# Side-chain replacements in a minibinder

The target is the transposon-transfer assisting protein from Christensenella, or possibly one domain of it.

Target sequence: MEYFTVEETNIICIYDIRTRAGLLRDLRAAIMDVYDPELKEIFRTAIRKLEHLTDSEYLELAPGLVPADDLEVEA

Starting binder: SEELAKAIRRQAKVAILVLEHYYKKVGSFTPKQVEKLLKIAEFAEEYFKAAKKIVEKLEDKEFKEELKELLEEFFRVARELKKKLKEKRAQQ

This is the structural model for those sequences.
Amino acid sequence: MEYFTVEETNIICIYDIRTRAGLLRDLRAAIMDVYDPELKEIFRTAIRKLEHLTDSEYLELAPGLVPADDLEVEA
Amino acid sequence: SEELAKAIRRQAKVAILVLEHYYKKVGSFTPKQVEKLLKIAEFAEEYFKAAKKIVEKLEDKEFKEELKELLEEFFRVARELKKKLKEKRAQQ
């Protein structure tokens, strides 16, 4: 829950959050089209945090993330 | 303060990205998703209306103008998303 910032969570939740590998794949692809340095740094930090998790640790955090099709987003 | 204004900048950039993502997907949303996203967009609009007051108090004229332009972009994106959501709702 608190592992990711609010900004990181808002970005993460628009992608495929079912698996750590899938989310990393989506974020790594998406960052290529992010040109704003500040926004790009948020992506880099989220990617780095995911890289430092095992798949098991990610799955423990995942119930706190909400799929985009449920559209649960915190402001 | 400058830190609060920098946080508003990050938040606005993230909000624009997220709303633009949803804008592209409106065609696939269910009625429940349409209603939920309308509420989210309205909440974000209220949040950034309050943020405008903080931005107006900034002494750094260049940073103030940067943030005002960014918030104008946010409101434009939010209005377009809400318009598309309302059109989708009418078709359902």

All structures and binding effects here are computed, and only experiments could confirm them.

## Binder helices 1 and 2

The starting binder is the first reference, the best design so far. Its R10, in helix 1, packs against target E38 and I42, while L37, in helix 2, grazes target L71. If R10Y/L37Y were made, would predicted binding suffer?

Yes, severely. The variant has no reliable bound pose. Either bulky ring might be hard to accommodate, but their effects cannot be separated.

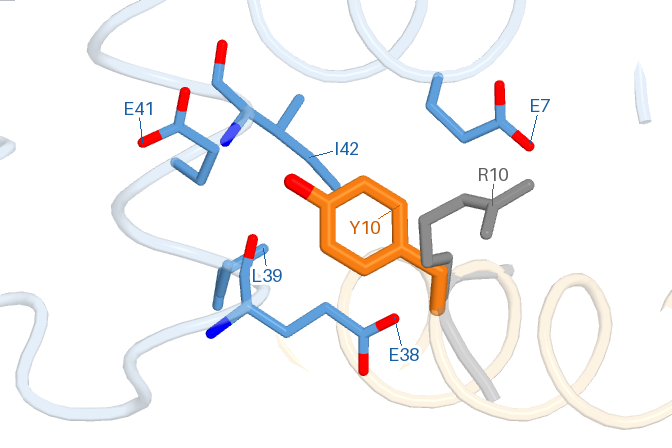
R10Y overlaid on the reference pose near target E38 and I42, with the old side chain gray, the new one orange and target residues blue. Throughout, dashed lines are the polar contacts of just the one model drawn; the text goes by what most predictions agree on, which may be fewer bonds.

If R10K/K25A went into the binder, replacing that same arginine and a helix 1 lysine with no steady target contact, would the modelled complex be more or less stable?

Much less stable, again without a dependable pose. Lysine keeps the charge but lacks arginine's broad, flat tip, which may matter here, although K25A could also be responsible.

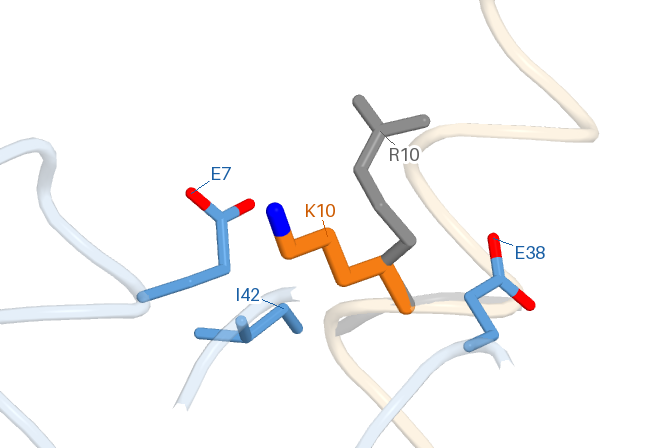
R10K overlaid on the reference pose near target E38 and I42.

Binder F43, in helix 2, makes no lasting target contact. Is the predicted interaction likely to be reinforced by F43E?

No, it is greatly undermined, and no convincing pose emerges. The contacts do not explain why.

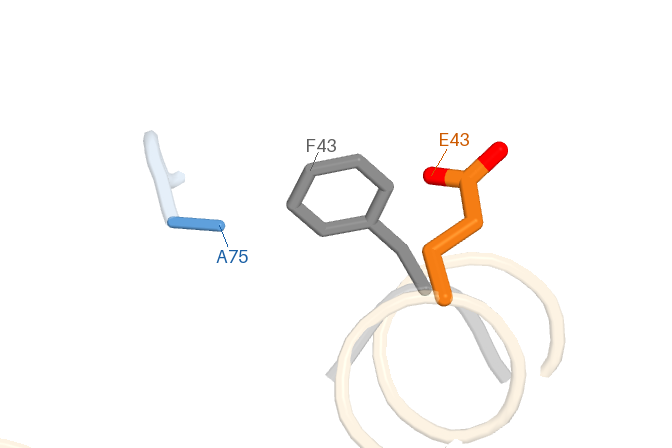
F43E overlaid on the reference pose, with target A75.

## Around target I14

Binder H21, in helix 1, rests on target I14 and hydrogen-bonds to its backbone. Would you expect H21Y to help this binder engage the target?

No, it should hinder engagement. Tyrosine keeps both interactions, but the pose shifts, suggesting that this reference must adjust to the longer side chain.

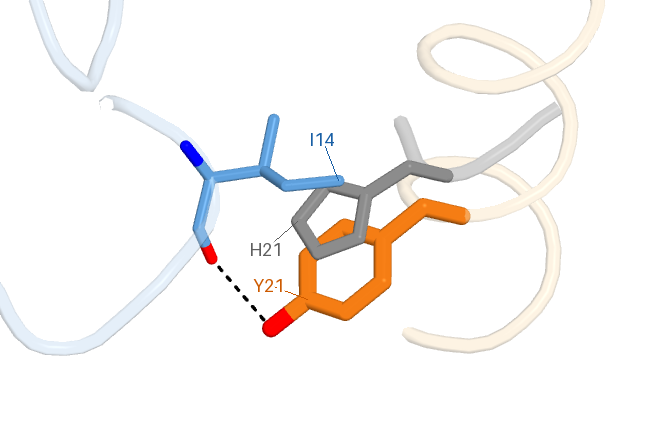
H21Y beside target I14.

One turn earlier, binder L17 packs against target L39 and F43. If L17Y were made, would predicted binding suffer?

No, it would improve, and this variant becomes the reference. Y17 keeps those partners, reaches target I14 and V34, and hydrogen-bonds to target Y15. The larger ring probably fills this hydrophobic patch more fully.

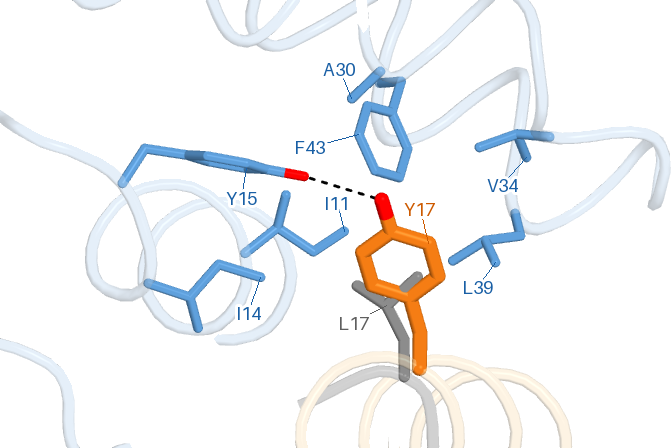
L17Y among target I14, Y15, V34, L39 and F43.

## The rim near target E7 and D70

Binder K32, in helix 2, has no steady partner on the target. With K32N, would the modelled complex be more or less stable?

About equally stable, so the reference stays. Asparagine also finds no partner, consistent with a position that contributes little.

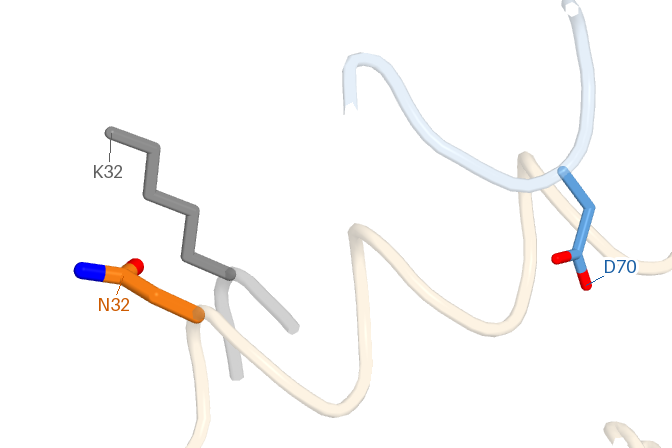
K32N, shown with target D70.

In the current reference, Q11 in helix 1 only brushes target E7. Is the predicted interaction likely to be reinforced by Q11K?

No, it is likely undermined. Lysine skims target V6, E7 and D70 without forming a salt bridge. The pose shifts and binder K36 loses its packing on target L71, which may account for the decline.

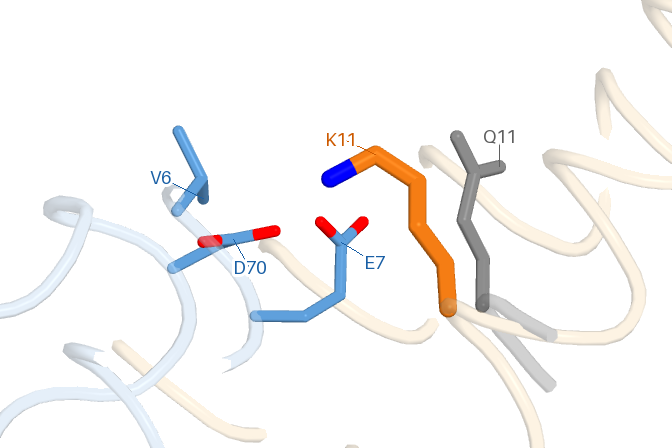
Q11K near target V6, E7 and D70.

## The hydrophobic patch and its surroundings

Binder Y17 packs against target I14, V34, L39 and F43 and hydrogen-bonds to Y15. Would you expect Y17F to help the binder engage the target?

No, predicted engagement seems unaffected, and Y17 stays. Phenylalanine loses the hydrogen bond but keeps the packing, so the ring appears to matter more than the hydroxyl.

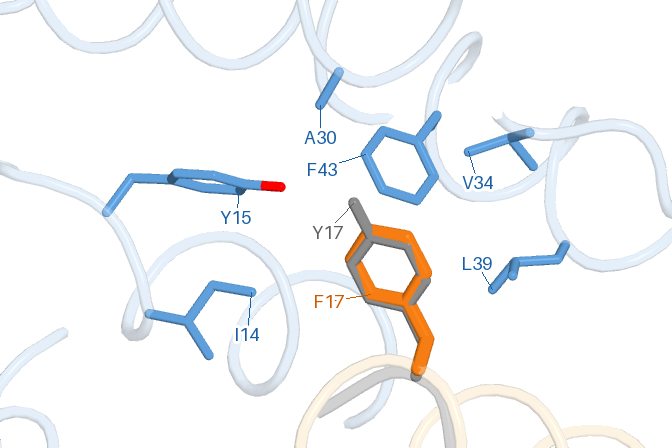
Y17F among target I14, Y15, V34, L39 and F43.

Binder H21 now touches target I14 and Y15 and still bonds to the I14 backbone, while binder F43 has no steady target contact. If H21F/F43E were made, would predicted binding suffer?

No, it would improve, and both replacements enter the reference. F21 keeps the packing without the hydrogen bond, and E43 has no steady partner. A nonpolar ring plausibly suits this surface, but neither replacement can take sole credit. F43E alone was very damaging in the starting binder, so its effect seems to depend on context.

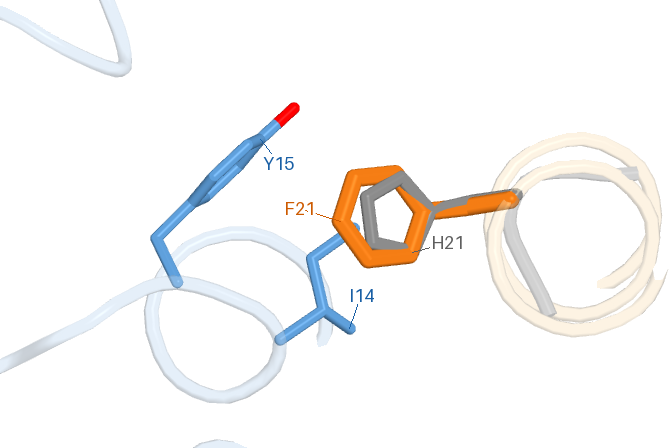
H21F beside target I14 and Y15.

Binder L37 makes only glancing contact with target L71. If L37M went in, would the modelled complex be more or less stable?

About equally stable, and L37 stays. Methionine has no steady target contact, suggesting that the light touch is worth little.

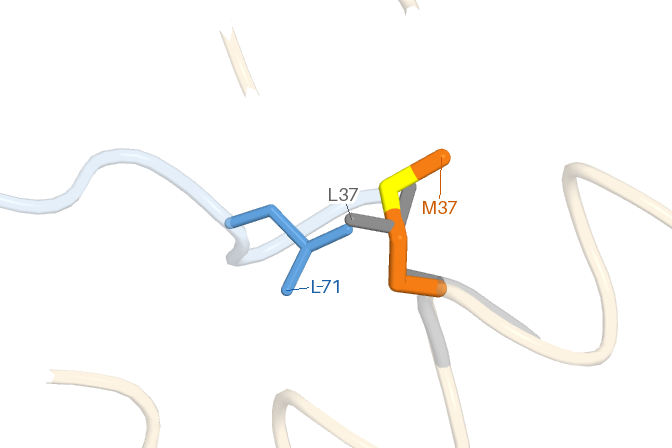
L37M near target L71.

Binder F21 lies against target I14 and Y15. Is the predicted interaction likely to be reinforced by F21L?

No, it is likely undermined. Leucine leaves both residues and touches target V73 instead. Binder R10 gains packing on target E7, and binder Q33 packs on target D70 and bonds to its backbone, but these gains apparently cannot make up for the ring.

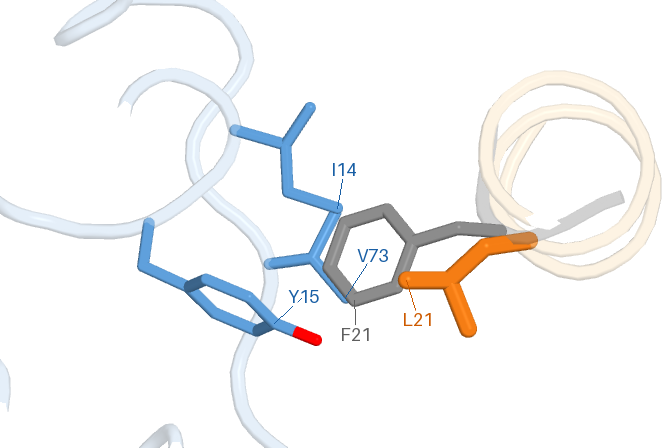
F21L with target I14, Y15 and V73.

With F21 in place, binder Y17 packs on target I14, L39 and F43 and bonds to Y15. Would you expect Y17F to help engagement in this setting?

No, the prediction hardly moves, and Y17 stays. The ring keeps its packing, while the hydrogen bond and binder Y22's contact with target L71 disappear. The hydroxyl again looks dispensable.

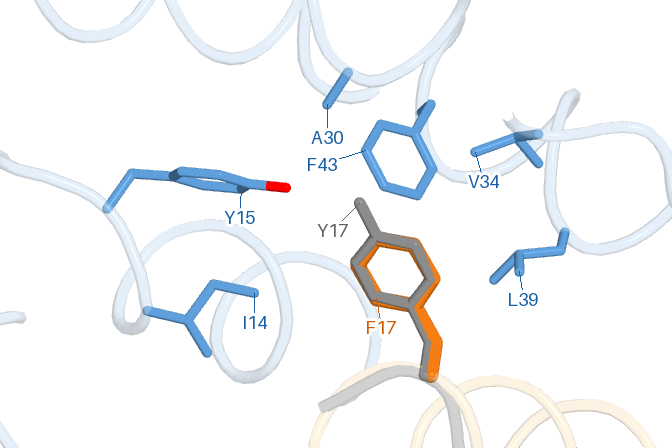
Y17F among target I14, Y15, L39 and F43.

If Y17S replaced that same tyrosine, with its packing on target I14, L39 and F43, would predicted binding suffer?

Yes, drastically, and no reliable pose remains. Serine has a hydroxyl but is probably too small and polar to cover the patch.

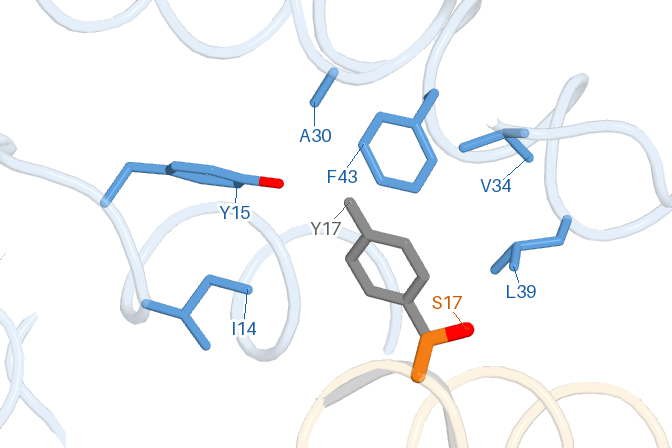
Y17S overlaid on the reference pose near target I14, Y15, L39 and F43.

## The target's C-terminal loop

Binder Q33, in helix 2, packs against target L71. With Q33L, would the modelled complex be more or less stable?

About equally stable, so Q33 stays. Leucine packs on target E72 instead, apparently trading one peripheral contact for another.

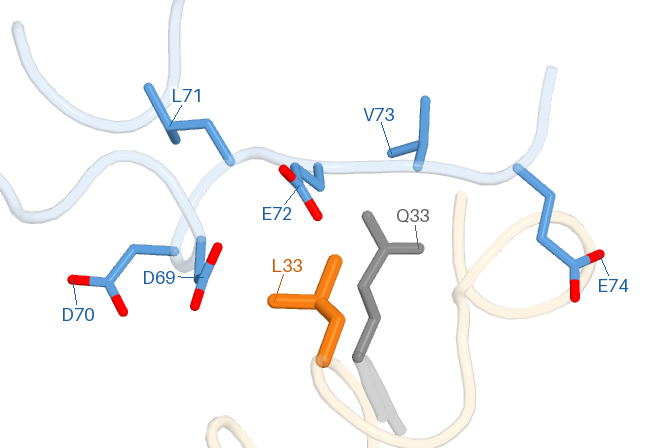
Q33L near target L71 and E72.

Binder F21 rests on target I14 and Y15, and binder Q33 on target L71. Is the predicted interaction likely to be reinforced by F21Y/Q33K?

No, it is likely left as is, and the reference stands. Y21 keeps the ring's contacts. Binder K33 and K36 form salt bridges with target D69, while binder Y22 loses target L71. Exposed salt bridges often add little because water competes for the charges.

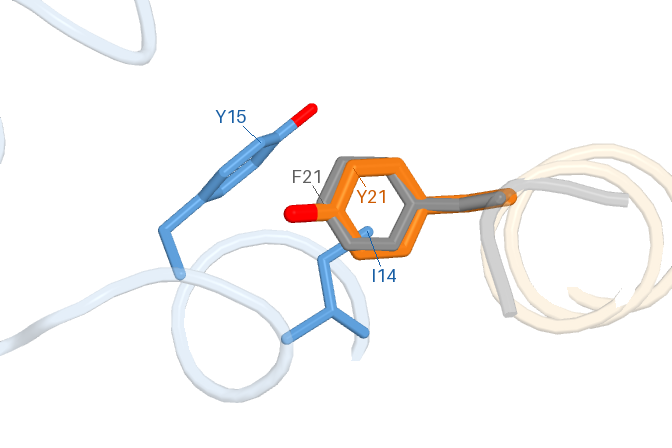
F21Y beside target I14 and Y15.

Would you expect F21Y/Q33E, replacing the same ring on target I14 and Y15 and the same glutamine on target L71, to help engagement?

No, predicted engagement seems unaffected, and neither replacement is kept. Y21 packs as phenylalanine did, E33 has no steady partner, the pose shifts and binder Y22 loses target L71. Position 33 seems to accept either charge. Tyrosine at 21 appears tolerated here, unlike in the starting binder.

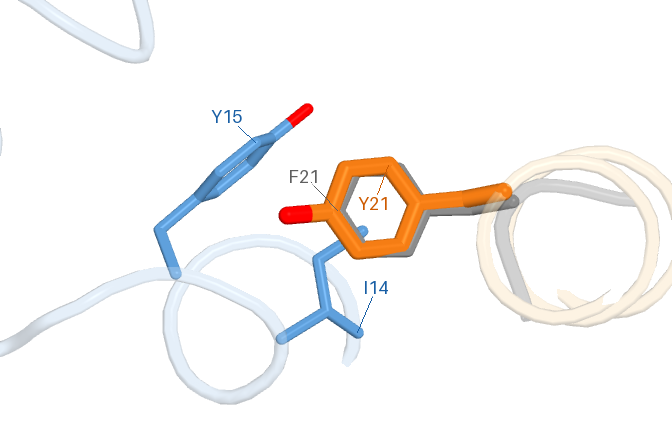
F21Y, from the F21Y/Q33E variant, beside target I14 and Y15.

## What this target wants from a binder

The best design carries L17Y/H21F/F43E. It has a confidently modelled interface and is predicted to bind far better than the starting binder.

Final binder: SEELAKAIRRQAKVAIYVLEFYYKKVGSFTPKQVEKLLKIAEEAEEYFKAAKKIVEKLEDKEFKEELKELLEEFFRVARELKKKLKEKRAQQ

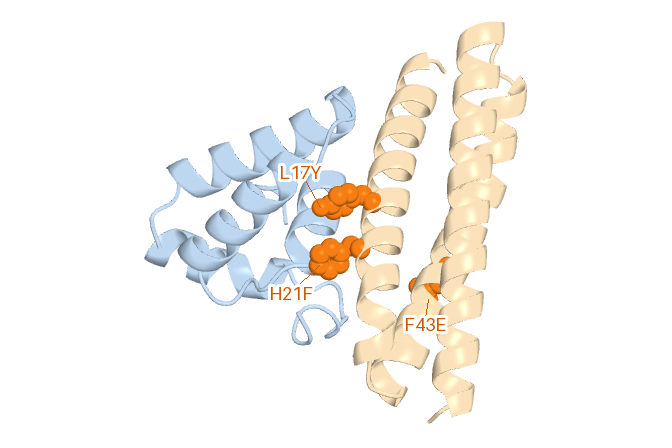
The final complex, with the target pale blue, the binder pale orange and side chains that differ from the start as orange spheres.

The predictions favor aromatic rings on helix 1: tyrosine or phenylalanine at binder position 17, against target I14, L39 and F43, and phenylalanine at 21, against target I14 and Y15. Tyrosine at 21 holds up only in later, paired variants. Ring packing seems to count for more than hydrogen bonding at both positions.

Around them, binder V14, V18 and Y22 add packing, while binder R9 and K13 form salt bridges with the acidic patch of target D36 and E38, and binder K36 with target D70. These positions were never varied. Binder R10, on target E38 and I42, is safest kept, though it was replaced only in pairs.

Binder positions 32 and 33 look permissive, and 37 accepts methionine. The predictions disfavor serine at 17, leucine at 21, lysine at 11, and F43E alone in the starting binder.